Side-chain substitutions in a minibinder directed at a nitrite reductase small subunit

The target was the small subunit of assimilatory nitrite reductase [NAD(P)H] from Planctomycetota.

Target sequence: MSEFETVGKVSDFEENVGQAHPVNGRMVAVFMRNGEFSAIDDLCPHMGASLAEGHVEEDTVTCPWHAWRFCIKDGTWEDNPRVKVDSFEVRVVGEDVQVRVND

Starting minibinder sequence: GLEEAKEELEEALREAVRFLLEKKPKMKDLESAFEYHAEAMEALLKEFLKIVAKISDKKDRKELVKEFLKKMRELAEVYEEIEEEIAQ

Predicted complex (target, then binder):
Amino acid sequence: MSEFETVGKVSDFEENVGQAHPVNGRMVAVFMRNGEFSAIDDLCPHMGASLAEGHVEEDTVTCPWHAWRFCIKDGTWEDNPRVKVDSFEVRVVGEDVQVRVND
Amino acid sequence: GLEEAKEELEEALREAVRFLLEKKPKMKDLESAFEYHAEAMEALLKEFLKIVAKISDKKDRKELVKEFLKKMRELAEVYEEIEEEIAQ
Repeated sequence: MSEFETVGKVSDFEENVGQAHPVNGRMVAVFMRNGEFSAIDDLCPHMGASLAEGHVEEDTVTCPWHAWRFCIKDGTWEDNPRVKVDSFEVRVVGEDVQVRVND
Repeated sequence: GLEEAKEELEEALREAVRFLLEKKPKMKDLESAFEYHAEAMEALLKEFLKIVAKISDKKDRKELVKEFLKKMRELAEVYEEIEEEIAQ
């Protein structure tokens, strides 16, 4: 089991604005909505665009380059379920937002 | 430091681009070209992660993430040129 890594303070995150963070060998997009945090792979499998830079509406992020849409909670691509990105555990400890990427 | 890390990232991009150009004659269709592009992206990502792991300063790490994402766009632009040639 890999350990949780701090990616920032709760106050560093804005509603529906993603942040890209390298964590334990992965690029991770971290989102906050309604006070809840979620984390998925950051790199869109199509062309490597950053999902953290995408537009978030409800629980869906739209890739900024070619508009592929992914669920920010589980990484599933809405238009083709055969494509998904990994999702990761996120927790808040005190003011720290932490992500765990298992090998 | 930061400047050295940026130079290493630029070299990593050049290596990823060289890979794509070296594989270009083997790209029989868009599916195979996409697969080679995925390999190039993975290689660039792996090098970036090694580079950023050596940097502890938060501002420098944030700057390197921005540089990495810019390099991924540059790699994608090279691939898009190849993709257009195959589609002709």

All structures and binding outcomes described here were predicted by computation, and none was measured in an assay.

The first design carried E80A, in the binder's third helix, and ranked about level with the starting sequence. Glu80 had rested against Met47 in a target loop, which the shorter alanine no longer reached. Binder Met41 also lost contact with Met47, and binder Val65 with target Met27. These losses appeared to cost little, and the starting sequence remained the working design, the one on which the next substitution was made and against which it was compared.

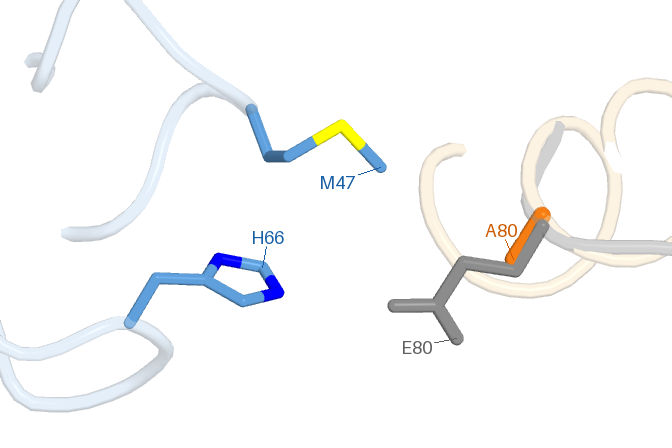
E80A is shown near target Met47 and His66, with the old side chain in gray, the new one in orange and target residues in blue. Throughout, dashed lines are the polar contacts of just the one model drawn; the text counts only contacts that most of the models share.

With L49M, in the second helix, computed binding went up sharply. Leu49 had met only Gly25 in a target loop, whereas methionine kept that contact and extended to the strand residues Pro22, Arg26 and Met27. Its unbranched, flexible side chain probably followed this surface more closely than the forked leucine could. This became the working design.

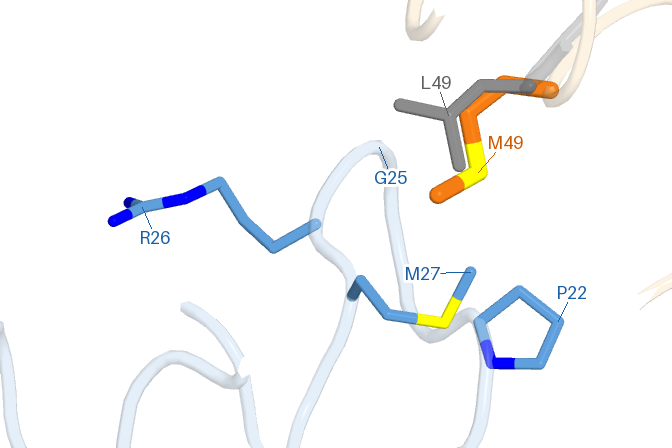
L49M is shown with target Pro22, Gly25, Arg26 and Met27.

The pair F34H/L69N was predicted to be helpful. In the third helix, Asn69 exchanged the leucine's contact with target Ser50 for a hydrogen bond to Glu53, which lies in a target helix. In the second helix, His34 gave up the phenylalanine's contact with target His46, and binder Glu80 also lost touch with Met47. An amide is a natural hydrogen-bond donor for a carboxylate, so the new bond may have contributed, but the two substitutions were not separated. Both were carried forward.

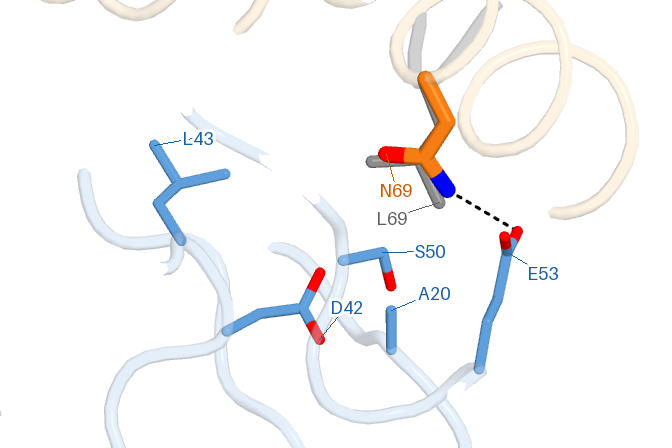
L69N is shown with target Ala20, Asp42, Leu43, Ser50 and Glu53.

L45Y/M49Y, both in the second helix, was expected to give a much weaker binder. Tyr45 left the leucine's partner, target Leu43, to lie against Arg26 and hydrogen-bond to the backbone of Gly25, Arg26 and Met27. Tyr49 touched Pro22, Asn24 and Gly25 and bonded to the Gly25 backbone, but lost the methionine's contacts with Arg26 and Met27. The new hydrogen bonds may have been poor compensation for fitting rigid rings where aliphatic chains had sat, although either tyrosine could have been responsible. The pair was discarded.

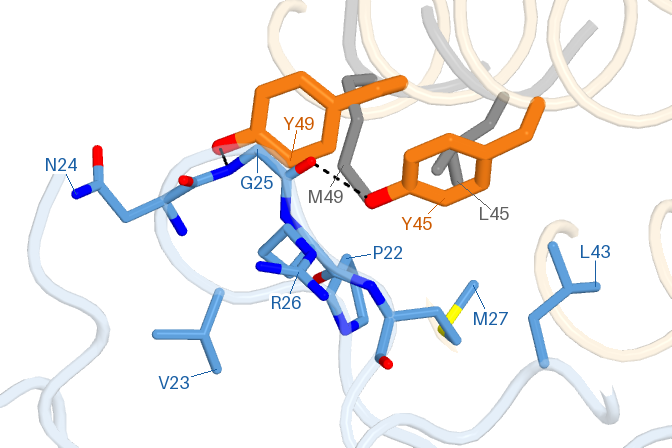
M49Y and L45Y are shown with target Pro22 through Met27 and Leu43.

The design bearing M41R, also in the second helix, ranked higher. Like the methionine before it, Arg41 lay against target Met47, and it added a hydrogen bond to the backbone of Pro45 in the same loop. Arginine plausibly suited this site because its long carbon stem preserved the nonpolar contact while its guanidinium group reached a backbone carbonyl. The substitution joined the working design.

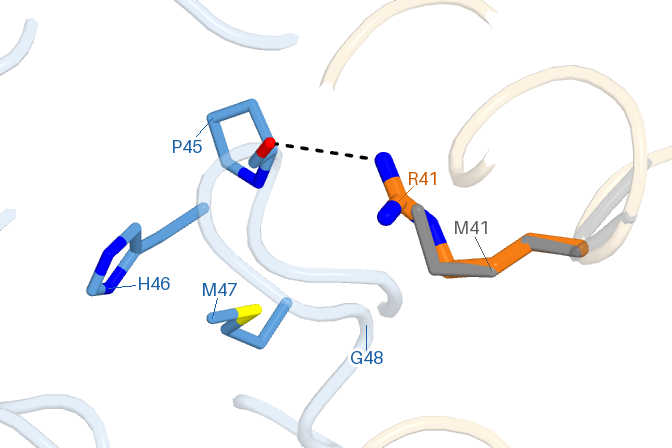
M41R is shown with target Pro45, His46, Met47 and Gly48.

Computed binding went down with R41N/V52W. Asn41 lost the bond to Pro45 and only grazed target Met47 and Gly48. Further along the second helix, Trp52 contacted target Pro22 just as valine had, while binder Phe48 gained a contact with Pro22 and binder Met49 lost its hold on Met27. Either the short reach of asparagine or disturbance of neighbours by the bulky tryptophan could explain the decline. Neither was kept.

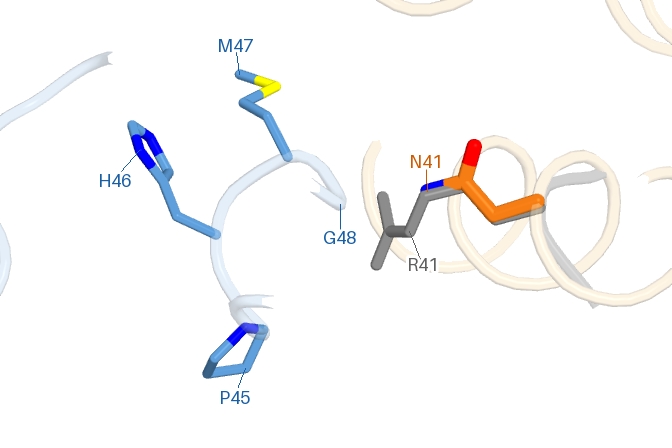
R41N is shown with target Pro45, His46, Met47 and Gly48.

E77D, in the third helix, was predicted to be harmless but offered no gain. Neither glutamate nor aspartate made a lasting contact with the target, and the shorter side chain kept the same charge. The working design was unchanged.

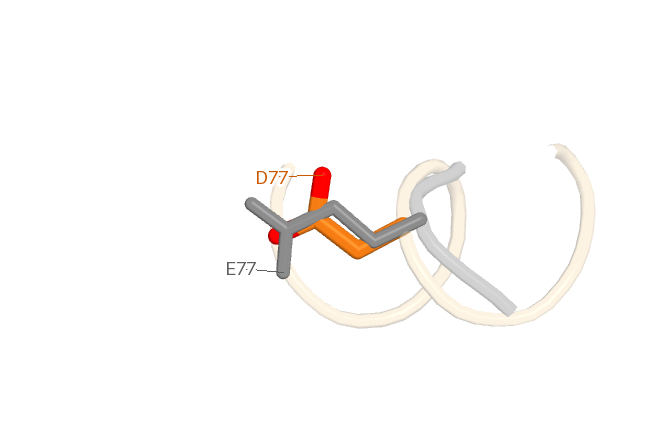
E77D is shown, with no target residue close enough to be drawn.

A38V, in the second helix, left the ranking about where it was. Neither alanine nor valine engaged the target, but new hydrogen bonds appeared nearby, from binder His34 to the backbone of target His46 and from binder Arg41 to the backbone of His46 and Met47. The contacts did not explain why these bonds brought no benefit, and Ala38 was retained.

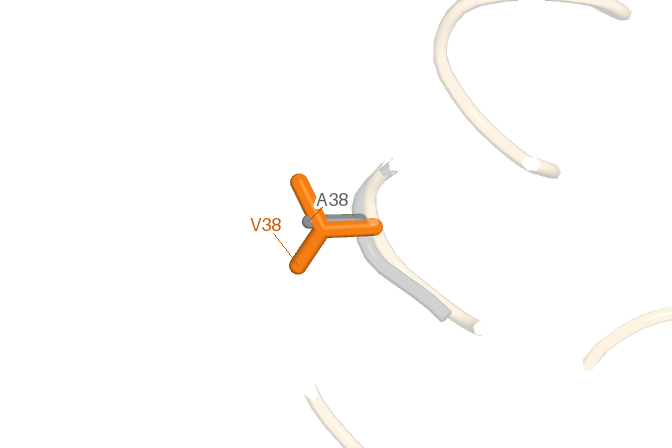
A38V is shown, with no target residue near enough to appear.

Computed binding held steady with V65I, in the third helix. Val65 had sat against target Met27, whereas isoleucine met Ala20 and Pro22 instead. One nonpolar contact area seemed to substitute for another on these strand residues, and the valine stayed.

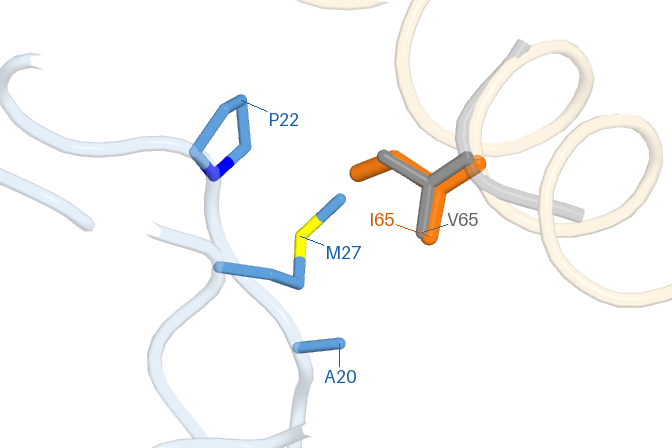
V65I is shown with target Ala20, Pro22 and Met27.

The design with V65E/E83K, both in the third helix, ranked far lower. Glu65 still lay against target Met27, and Lys83 brushed Met47 as lightly as the glutamate had. Binder Phe68 lost its contact with Met27, while binder Lys62 gained a hydrogen bond to the backbone of target Ala20. Placing a carboxylate against a nonpolar surface carries a cost in lost hydration, which made Glu65 a plausible cause, but the charge reversal at position 83 could not be excluded. The pair was dropped.

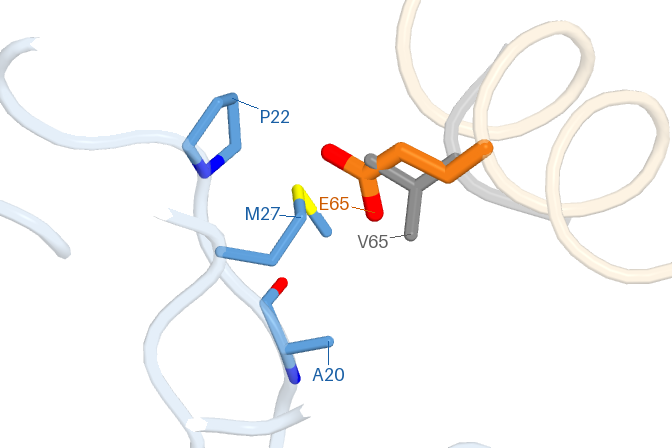
V65E is shown with target Ala20, Pro22 and Met27.

S32E, in the second helix, was predicted to be neutral. Neither residue had a persistent partner on the target, so the added negative charge presumably faced solvent. It was not carried forward.

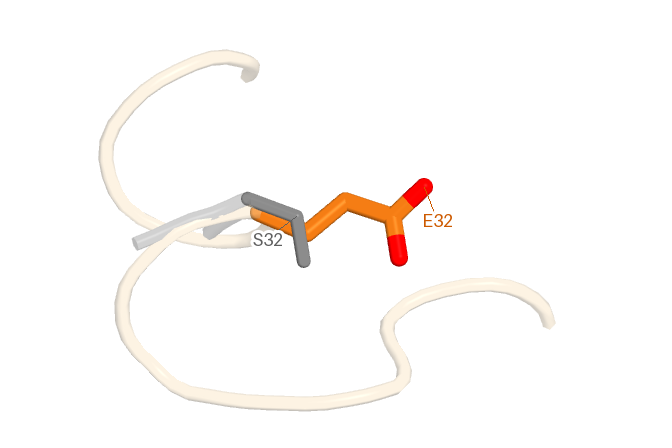
S32E is shown, with no target residue within drawing range.

N69Y produced a design that ranked alongside the working design. The tyrosine gave up the asparagine's hydrogen bond to target Glu53, formed one to Asp42, and lay against Met27, Leu43, Ala49 and Ser50. The site thus appeared to accept either a small or a large side chain that could bond to an acidic residue, with no net reward for the broader contact. Asn69 was retained.

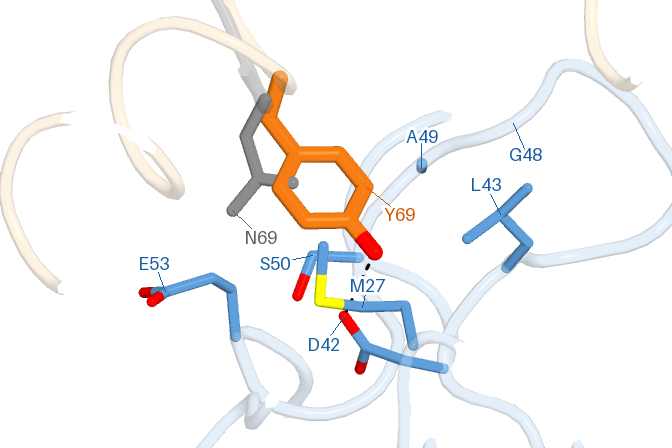
N69Y is shown with target Met27, Asp42, Leu43, Gly48, Ala49, Ser50 and Glu53.

With E83S, computed binding scarcely moved. Serine lost the glutamate's marginal contact with target Met47, while binder Glu80 regained contact with that residue and binder His34 bonded to the backbone of target His46. The acid at position 83 seemed dispensable, but its removal did not earn a place in the working design.

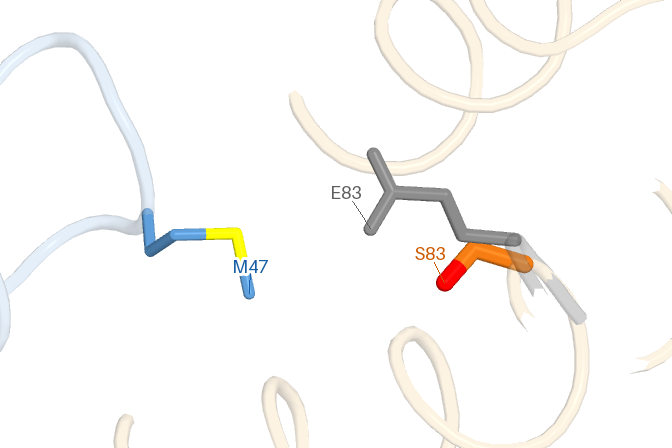
E83S is shown with target Met47.

E83Q was likewise predicted to be harmless, and was not adopted. Glutamine kept the faint contact with target Met47, and binder Glu80 again settled against that methionine. Together with the serine result, this suggested that neither length nor negative charge mattered much here, though it did not establish that a positive charge would be tolerated.

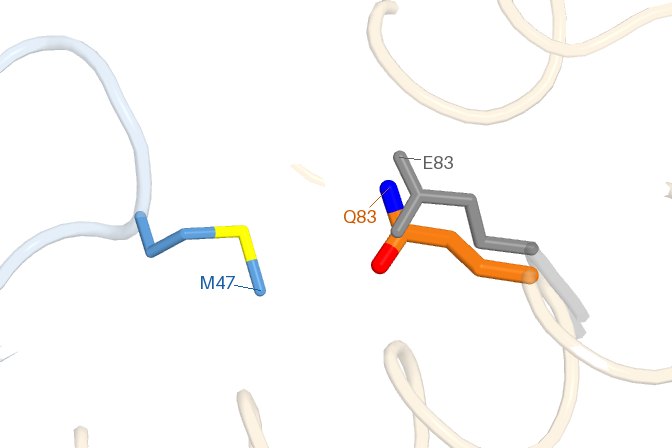
E83Q is shown with target Met47.

M72A, in the third helix, was expected to make the binder neither stronger nor weaker. Met72 had lain against the target loop residues Leu43 and Gly48, whereas alanine only skimmed Gly48 and Trp65. Removing a large nonpolar side chain from an interface often carries a penalty, and the contacts did not reveal why none appeared. The working design kept Met72.

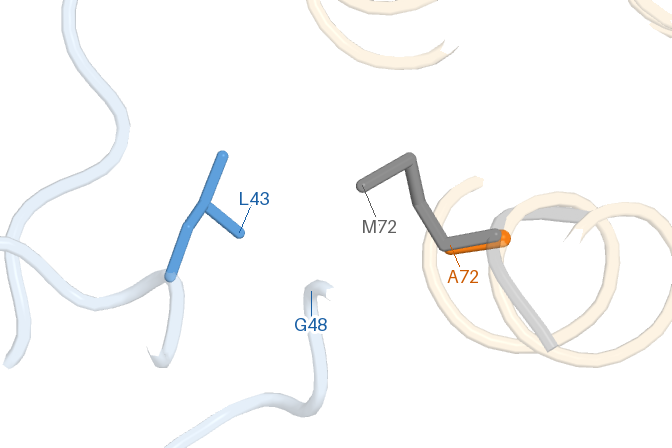
M72A is shown with target Leu43 and Gly48.

K23E, in the first helix, made no appreciable difference to the ranking. Neither residue held a contact with the target, which probably explained why even a reversal of charge was tolerated. Lys23 remained in place.

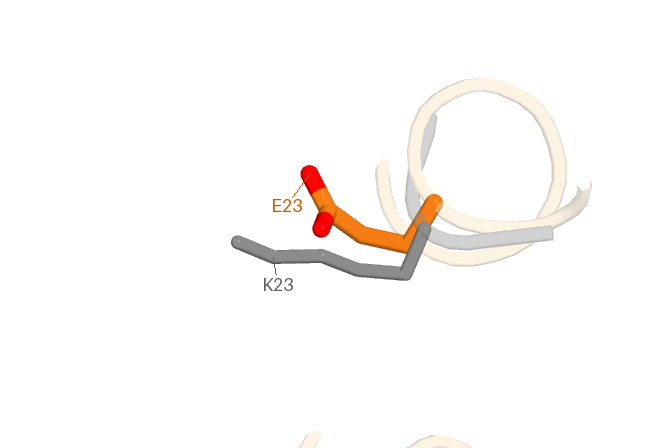
K23E is shown, with no target residue close enough to be included.

R41G/F48L, both in the second helix, was predicted to be harmful. Gly41 lost the arginine's bond to target Pro45 and its contact with Met47, and Leu48 only just reached target Met27, against which the phenylalanine had rested. Glycine also tends to destabilize helices. The decline was consistent with a need for reach at position 41, but the smaller residue at position 48 may have shared the responsibility. Neither substitution was kept.

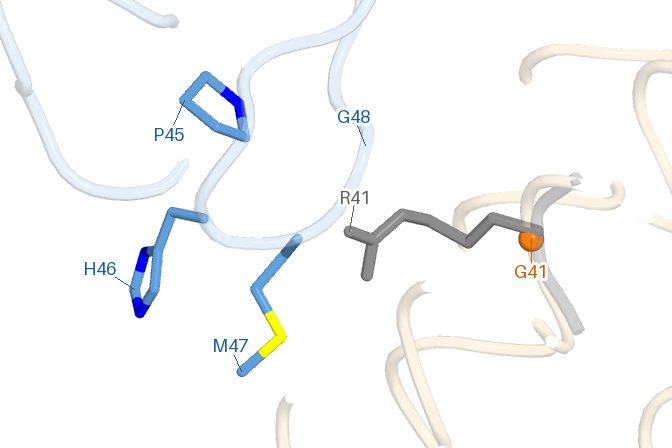
R41G is shown with target Pro45, His46, Met47 and Gly48.

The best design overall therefore carried F34H/M41R/L49M/L69N. It ranked far higher than the starting sequence, and its interface was predicted with confidence.

Final minibinder sequence: GLEEAKEELEEALREAVRFLLEKKPKMKDLESAHEYHAEAREALLKEFMKIVAKISDKKDRKELVKEFNKKMRELAEVYEEIEEEIAQ

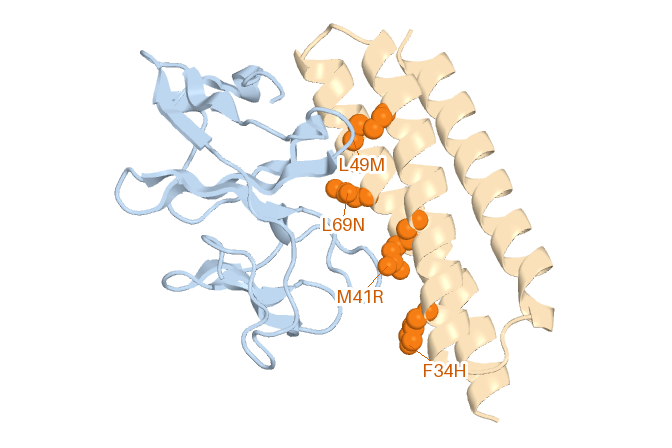
The final complex is shown with the target in pale blue, the binder in pale orange and the side chains that differ from the start as orange spheres.

Taken together, the predictions favored nonpolar coverage of the target surface around Pro22 and Met27. Flexible methionine at binder position 49 gave the largest gain, and Phe48, Val52, Val65 and Phe68 lined the same patch, with isoleucine an equal alternative at 65. At the target loop from Pro45 to Met47, they favored arginine at binder position 41, long enough to combine nonpolar contact with a backbone hydrogen bond. Binder His37 and Tyr79 also met Met47, and Arg73 and Ala76 met target Trp65, although these positions were never varied. At position 69, asparagine or tyrosine bonded to a target acid served equally well, with the caveat that the gain from asparagine was seen only together with His34.

The predictions argued against tyrosines at 45 and 49, against a short residue at 41 combined with Trp52 or Leu48, and against glutamate at 65 combined with lysine at 83, in each case on the evidence of paired substitutions. Single substitutions at positions 23, 32, 38, 72, 77, 80 and 83 had little effect. Additional hydrogen bonds did not reliably raise computed binding, and the favored designs were those that added them while keeping a close nonpolar fit around target Met27 and Met47.